Scientist: The site on this DUF995 domain-containing protein from Gammaproteobacteria mixes nonpolar side chains with charged ones, spread over strands and loops. How does a small helical binder cover the greasy parts while satisfying the charges beside them?

The target sequence is: MSTRCRKRPGKNSCVLVFLLLAPLAAAQPENAVRLSTAAIKQRFADVCDKAEVQDAAGTRASNAWYADGSLVNRWSNGERSGTVTGQWYAEDGMRCVVILSGLPGAEGKKRCGPVYRVGADYFSINPDGSVHGIHRLTPMDEQGSNCAD

The starting minibinder, of 82 residues, is: MEDEDELERRIFDTIDEAEEALEDGDMRRAERLMERLLELAERGYADSPAYRAARRRWRSVDRRDPRKLRIILELIFSIFPI

Modelled complex:
């Protein structure tokens, strides 16, 4: 008799509705807060930054941002990986990075951009206004070991 | 691996040359360098959203406008995960 609980595959259809309820909030909501120069300097001092680069390859980066202005970016995708080193600072409401190694030919080149925050997430911005990376920051532990995978 | 390093080097060298041409107001040279840059980036980064955005802008940009060409140069730099 009775009712088939597994005939609730239609309940699986109801579960598909849950997929609509979990948007990443990929759109930048109007409550995004642009960080000031001082906020960038304070917030990126001695932190580990797990970043999702908004590219087709699904690149992830683990960054160590040191209070002394040094930066180590360890990135990977499904096929390749690398390490970029640089120096960083905050100026004119932007976070700036000067490349030291890890991108051949880019030594000494500078990249600056604004940083926005929404809740616990931080956003780095491309020159066209699109999102470059989505960042989650945690304080460094002793020796910064939580910055390495 | 060595090919990737050489391609990256050529990309960044070409960016430098294009920036110099723009600073000099040499827009014919800048146009040639932008075309070369996009060809180099295509070899290794055709799937990059930053490359595709740069290519789309190049197709419609006023090539006499150095400020808009600089945006395209910066988009090429944005291919990289830094």
């Amino acid at each position: 008799m009775s009712t088939r609980c597994r005939k609730r595959p239609g309940k699986n259809s109801c579960v598909l509705v849950f997929l609509l309820l979990a948007p990443l909030a990929a759109a930048q909501p109007e409550n995004a807060v642009r960080l000031s120069t001082a906020a960038i300097k304070q917030r990126f001092a001695d932190v580990c930054d797990k970043a999702e680069v908004q590219d087709a390859a699904g690149t992830r980066a683990s960054n160590a941002w040191y209070a002394d202005g040094s930066l180590v970016n360890r990135w990977s995708n499904g096929e390749r990986s690398g390490t970029v080193t640089g120096q960083w600072y905050a100026e004119d409401g932007m976070r700036c990075v000067v490349i030291l190694s890890g991108l051949p030919g880019a030594e000494g080149k500078k990249r600056c951009g604004p940083v926005y925050r929404v809740g616990a997430d931080y956003f780095s911005i491309n020159p066209d206004g699109s999102v470059h990376g989505i960042h989650r920051l945690t304080p460094m532990d002793e020796q910064g070991s939580n910055c390495a995978d | 691996m060595e090919d990737e390093d050489e391609l990256e080097r050529r990309i960044f060298d070409t960016i430098d040359e294009a920036e110099e041409a723009l600073e000099d107001g040499d827009m014919r040279r800048a146009e040639r360098l932008m075309e070369r840059l996009l060809e180099l980036a295509e070899r290794g980064y055709a799937d990059s959203p930053a490359y595709r955005a740069a290519r789309r802008r190049w197709r419609s940009v006023d090539r006499r406008d150095p400020r808009k060409l600089r945006i395209i140069l910066e988009l090429i730099f944005s291919i990289f995960p830094i």

Colleague: The structures and binding effects here may be plausible, but all are computed and none is measured. In the starting model, helix 1 of the binder lies along the target loop around Pro104, while helix 4 and the tail meet the strands and the loop around Pro127. Each design is compared with the working design, the best so far.

Scientist: What happens with F12D, in helix 1?

Colleague: It ranks far lower. The binder's Phe12 rests against target Leu103, Gly105, Ala106 and Lys109, and with aspartate there is no reliable model of the complex. A short, charged side chain probably suits this mostly nonpolar patch poorly, even with a lysine nearby.

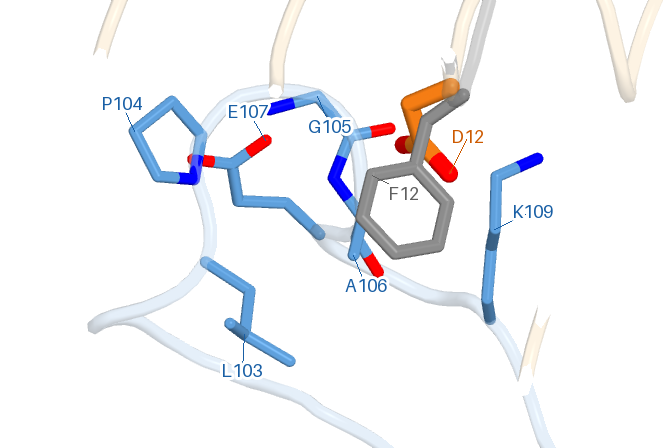
F12D laid onto the earlier pose near target Leu103 to Lys109, with the old side chain gray, the new one orange and target residues blue. Throughout, dashed lines are the polar contacts of just the one model drawn; only those that persist from model to model count as bonds in the text.

Scientist: And F12I, at the same position?

Colleague: That ranks lower. Isoleucine touches the same target residues, but binder Asp5 and Glu8 lose contact with target Pro104, and new salt bridges elsewhere on helix 1 do not compensate. A flat ring may seat the helix better than a branched chain does. Phe12 stays.

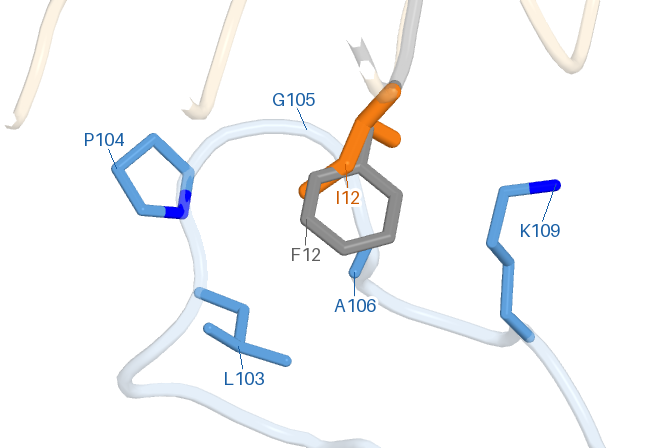
F12I beside target Leu103, Gly105, Ala106 and Lys109, with the old binder laid onto the new pose.

Scientist: How does E74Q, in helix 4, fare?

Colleague: The calculation disfavors it. Binder Glu74 makes a salt bridge and a backbone hydrogen bond to target Arg111, whereas glutamine keeps only the contact with target Pro127. The two side chains are similar in size, so the missing charge is the likely cost.

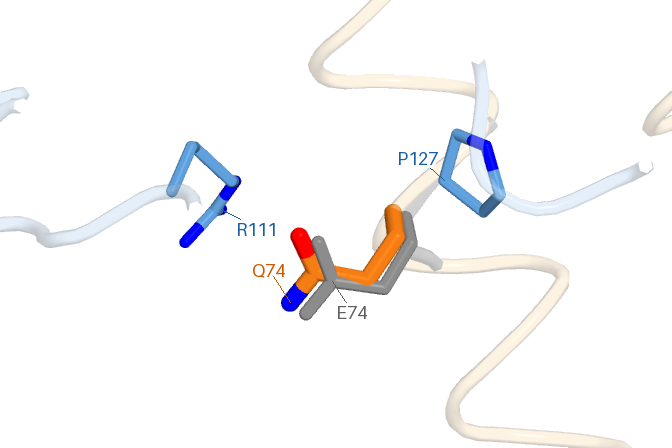
E74Q with target Arg111 and Pro127.

Scientist: What about P81R, in the tail?

Colleague: It ranks far worse. Binder Pro81 lies against target Trp75, and its backbone hydrogen-bonds to target Asn73. With arginine, no dependable binding arrangement emerges. Proline's compact ring restricts the backbone and may hold the tail in a shape that a long, flexible cation cannot.

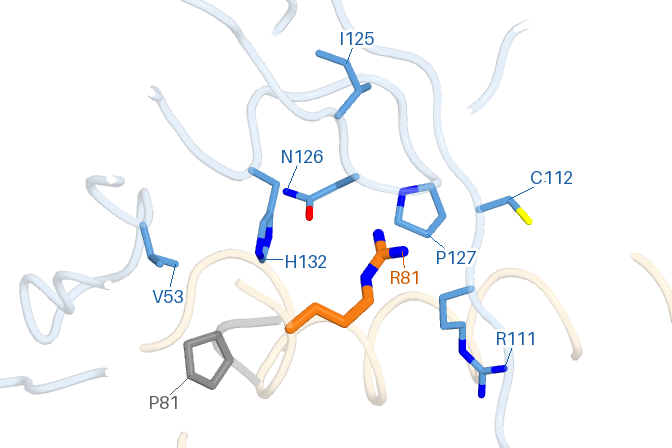
P81R near target Val53, Arg111, Ile125 and His132.

Scientist: Next is I71L, in helix 4.

Colleague: This design ranks higher and becomes the working design. Binder Ile71 has no lasting contact with the target, but leucine reaches target Pro127. Branching one carbon farther out probably lets it meet the proline ring, and leucine also suits helices. The gain comes despite binder Glu74 losing its backbone hydrogen bond to target Arg111.

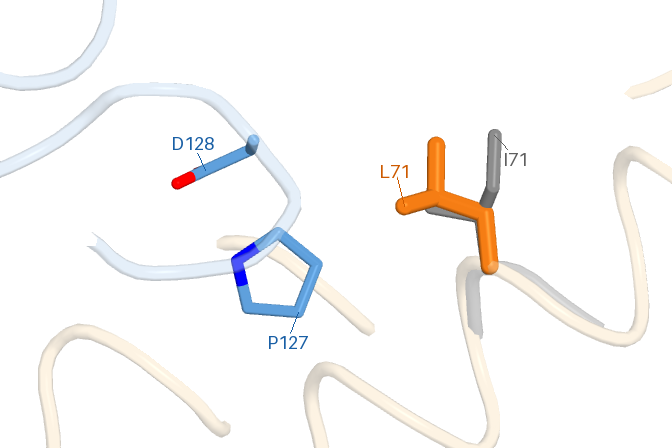
I71L beside target Pro127 and Asp128.

Scientist: What does S48H do, in the loop before helix 3?

Colleague: The ranking is essentially unchanged. Histidine reaches target Asp55, which serine does not, but binder Ser78 loses its hydrogen bonds to target Arg111 and Asn126. Gains and losses may cancel, and the working design keeps Ser48.

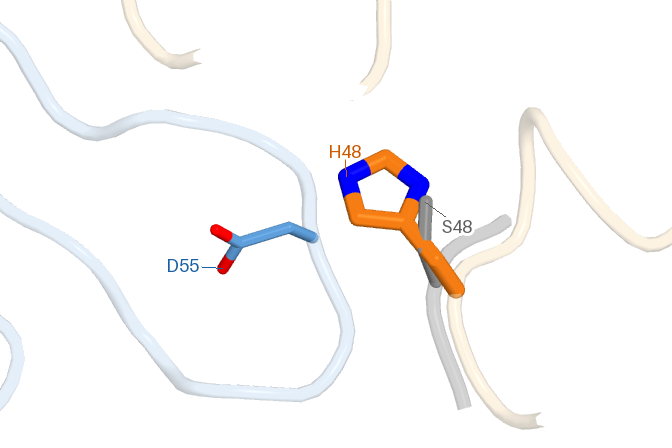
S48H beside target Asp55.

Scientist: Suppose helix 1 takes E4K, R9I, F12L and I15V together.

Colleague: The design underperforms badly in silico, and its placement on the target becomes uncertain. Binder Glu4 normally pairs with target Arg80, so lysine could bring repulsion. The binder also gives up Arg9 beside target Pro104 and the Phe12 ring, while Ile15 only grazes target Lys109. The blame cannot be assigned to one change.

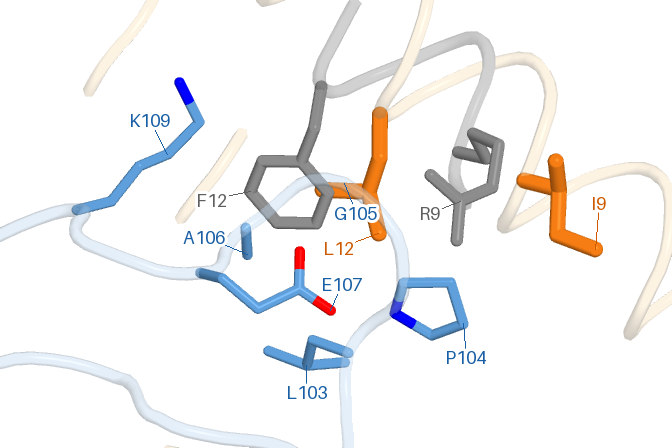
F12L and R9I near the target stretch from Leu103 to Lys109.

Scientist: And the combination of E4D, D16Y, L71V and P81W?

Colleague: It ranks much lower, with no trustworthy complex. Aspartate keeps the charge at binder position 4, but tyrosine cannot reproduce Asp16's salt bridge to target Lys109. Valine may fall short of target Pro127, and tryptophan replaces the tail's proline with something far bulkier. Any of these could contribute.

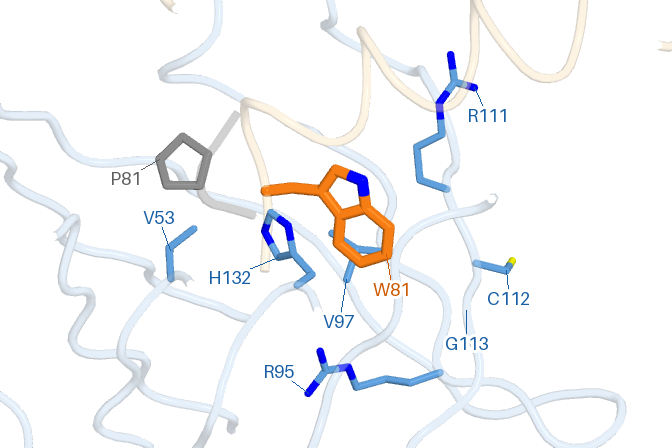
P81W near target Val53, Val97, Arg111 and His132.

Scientist: What comes of D5L, F12Q, R56Y and I82K?

Colleague: The calculation strongly disfavors them and finds no convincing fit. Binder Ile82 normally sits among target Val84, Val97 and Ile99, a poor environment for a charge, and glutamine puts a polar group on the patch that Phe12 covers. Those are plausible causes, though neither is isolated. Binder Asp5 touches target Pro104 in the working design, and Arg56 has no steady partner.

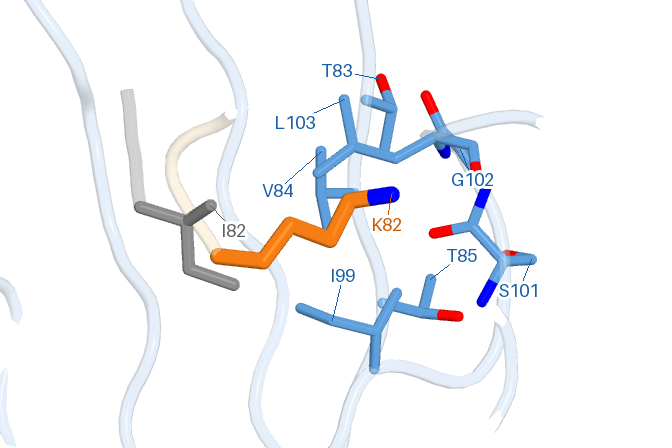
I82K laid onto the earlier pose near target Val84, Ile99 and Leu103.

Scientist: What does E4D do alone, in helix 1?

Colleague: It ranks about level, so Glu4 stays. Aspartate keeps both the contact and the salt bridge with target Arg80. The flexible arginine can apparently accommodate a shorter acid, which makes this change an unlikely cause of the earlier drop.

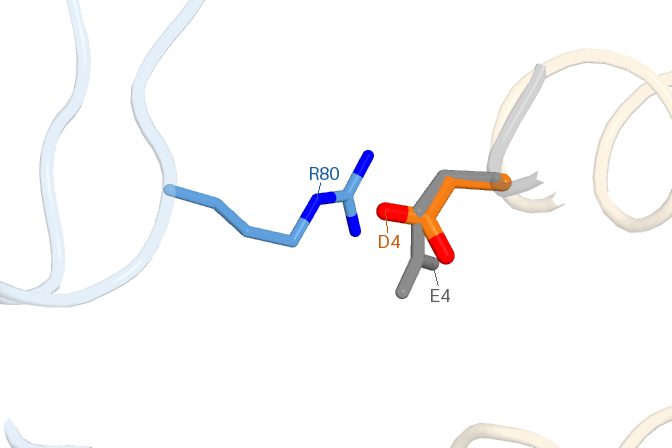
E4D with target Arg80.

Scientist: And I82Y, at the binder's last residue?

Colleague: That ranks far worse. Isoleucine fits against target Val84, Val97 and Ile99, but tyrosine retains only Val97, and binder Pro81 loses its backbone hydrogen bond to target Asn73. The larger ring, with its polar hydroxyl, seems to fit this aliphatic cluster badly and to disturb the tail.

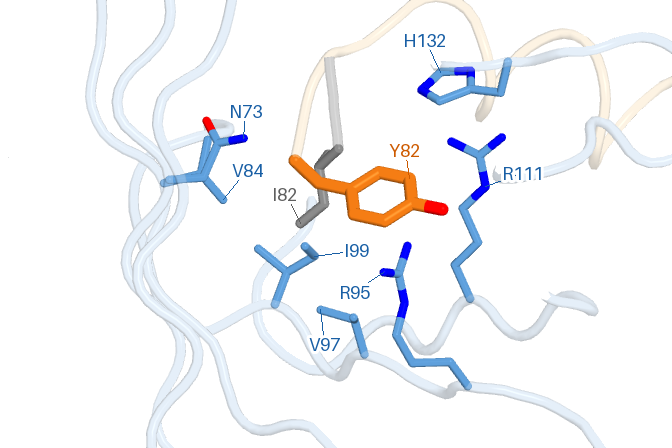
I82Y among target Asn73, Val84, Val97 and Ile99.

Scientist: How about A46P, in the loop before helix 3?

Colleague: It outperforms the working design in silico and is carried forward. Neither alanine nor proline makes steady contact with the target, so the contacts do not explain the gain. Proline might stiffen the loop in a useful shape, but that is conjecture.

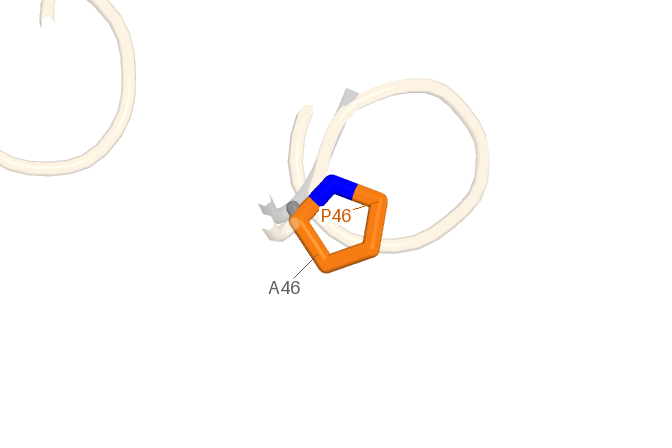
A46P, with no target residue close enough to be drawn.

Scientist: Now take R9S, P49A, R57E and S78N.

Colleague: Together they rank far lower. Binder Ala49 loses proline's contact with target Asp55 and only brushes Gln54, while Glu57 puts an acid near target Asp128. Yet Ser9 still touches target Pro104, and Asn78 keeps serine's hydrogen bonds to target Arg111 and Asn126 while adding a backbone bond to His132. The contacts do not readily account for so large a drop.

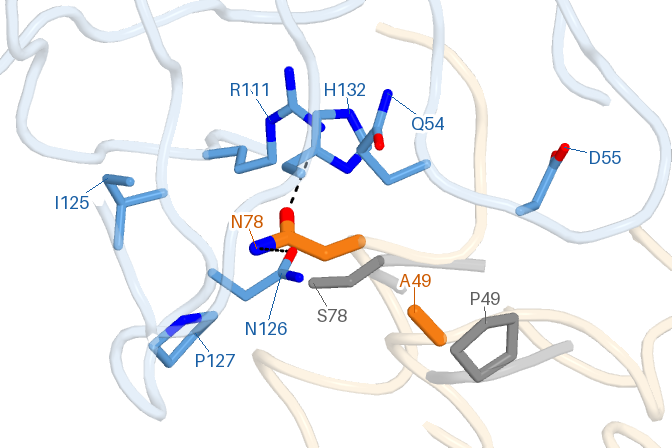
S78N and P49A with target Gln54, Asp55, Arg111, Asn126 and His132.

Scientist: What about S48H, A50N, R56E and S78W?

Colleague: The calculation favors this set, and all of it enters the working design. Binder Trp78 trades serine's hydrogen bonds for broad contact with target Arg111, Cys112, Gly113, Ile125, Asn126, Pro127 and His132, plus a backbone hydrogen bond to His132. Binder Asn50 newly hydrogen-bonds to target Asn126, His48 meets target Asp55, and Glu56 stays clear of the target. The indole plausibly fills space that serine leaves empty while asparagine satisfies the polar partner, but the credit belongs to the group.

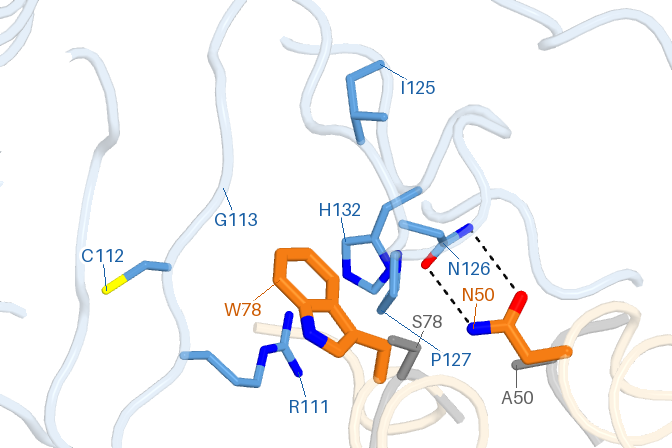
S78W and A50N with target Arg111, Ile125, Asn126, Pro127 and His132.

Scientist: And E8Y, in helix 1, with H48S, N50A and W78S?

Colleague: That design ranks much worse. Binder Ser78 hydrogen-bonds to target Asn126 but loses the indole's broad coverage, and positions 48 and 50 let go of the target. Binder Tyr8 gains contact with target Leu103 but forfeits the salt bridge Glu8 now makes with Arg80. This fits the idea that the reversed residues matter collectively, although E8Y clouds the comparison.

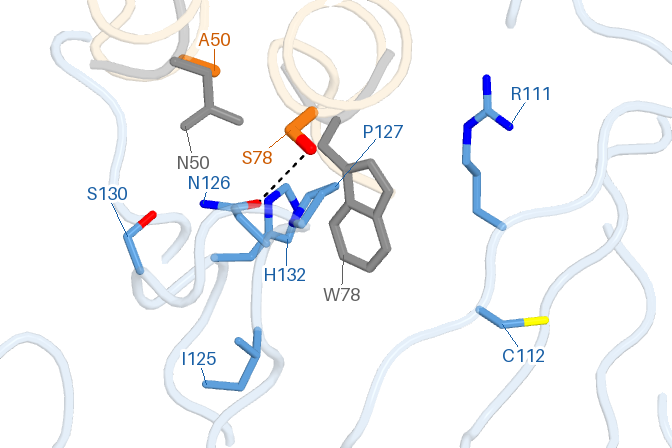
W78S and N50A near target Arg111, Ile125, Asn126 and His132.

Scientist: How does E4D fare in the present working design?

Colleague: Again it ranks about the same and is not adopted. Either acid pairs with target Arg80, suggesting that charge matters more than length here.

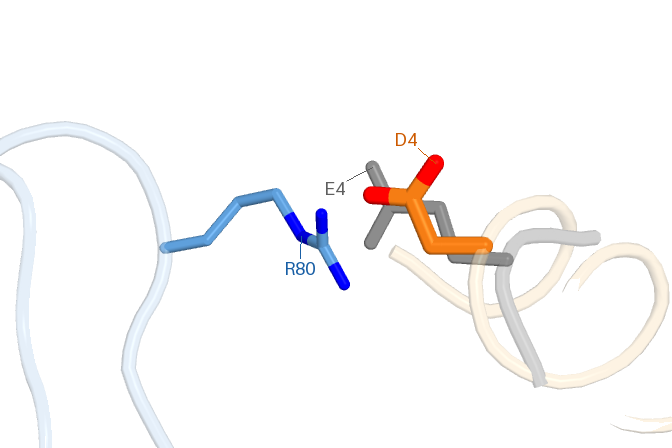
E4D beside target Arg80.

Scientist: What about F77H, in helix 4?

Colleague: The ranking hardly moves, and Phe77 stays. Phenylalanine lies against target Ile99, Lys109, Lys110 and Arg111, whereas histidine keeps only Arg111. The contacts do not explain this tolerance, though a ring against the arginine may be enough.

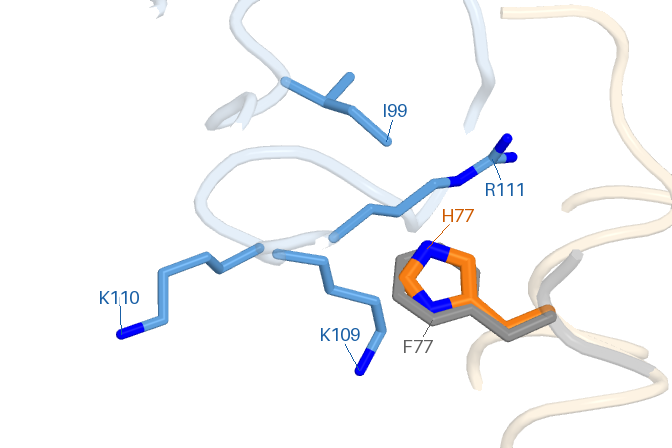
F77H with target Ile99, Lys109, Lys110 and Arg111.

Scientist: And E8S, R9M, L75K and P81N together?

Colleague: They underperform by a wide margin in silico. Binder Asn81 only skims target Val53, Asn73 and Trp75, where proline sits snugly, and binder Trp78 loses its hold on target Ile125 and its backbone bond to His132. Binder Ser8 swaps the salt bridge with target Arg80 for a hydrogen bond to the Pro104 backbone, while Met9 keeps its own backbone bond there. Even a new salt bridge from binder Lys75 to target Asp128 does not compensate. A loosened tail is a plausible cause, but it is not isolated.

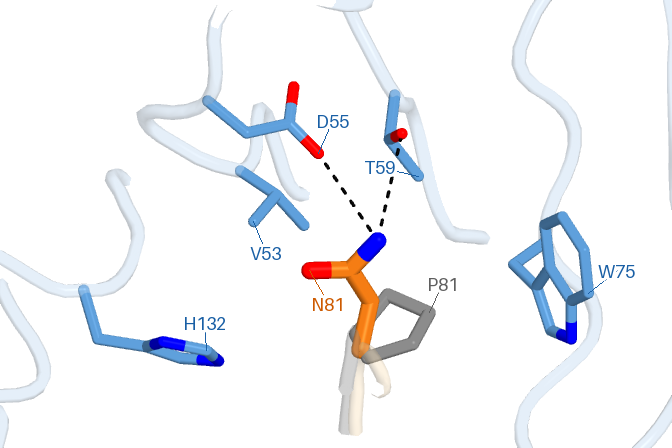
P81N near target Val53, Asp55, Thr59, Trp75 and His132.

Scientist: Which design is best overall?

Colleague: The one carrying A46P, S48H, A50N, R56E, I71L and S78W. It ranks far higher than the start, and its predicted interface is confident.

Its sequence is: MEDEDELERRIFDTIDEAEEALEDGDMRRAERLMERLLELAERGYPDHPNYRAARERWRSVDRRDPRKLRLILELIFWIFPI

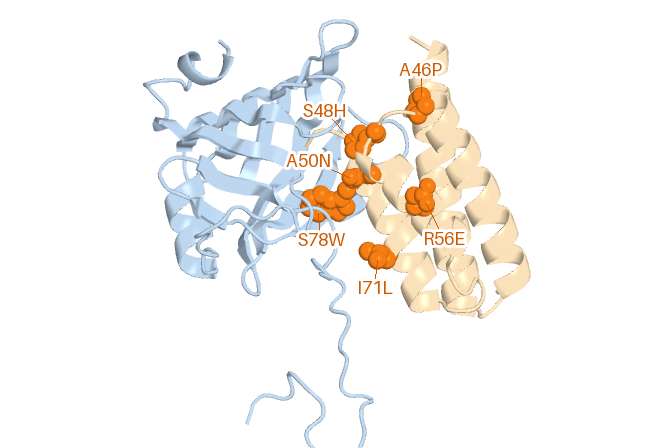
The final complex, with the target pale blue, the binder pale orange and side chains that differ from the start as orange spheres.

Scientist: So what does this target want from a binder?

Colleague: The predictions favor well-fitted nonpolar side chains with polar partners around them. On the binder, that means phenylalanine at 12 against the target loop from Leu103 to Ala106, leucine at 71 on target Pro127, proline at 81 by target Trp75, and isoleucine at 82 against target Val84 and Ile99. Tryptophan at 78, between target Arg111 and His132, is favored in company with Asn50, His48 and Glu56. Proline at 46 helps without a steady contact.

Around these, the models place binder acids at 4 and 8 opposite target Arg80, and at 16 opposite target Lys109. Glutamate is preferred to glutamine at 74, though its salt bridge is absent from the final model. Position 4 accepts either acid, and 77 tolerates histidine.

The predictions argue against aspartate or isoleucine at 12, tyrosine at 82 and arginine at 81, and every design that replaces Pro81 ranks far lower. An added salt bridge or hydrogen bond is no assurance of stronger predicted binding, especially when nonpolar fit is lost elsewhere.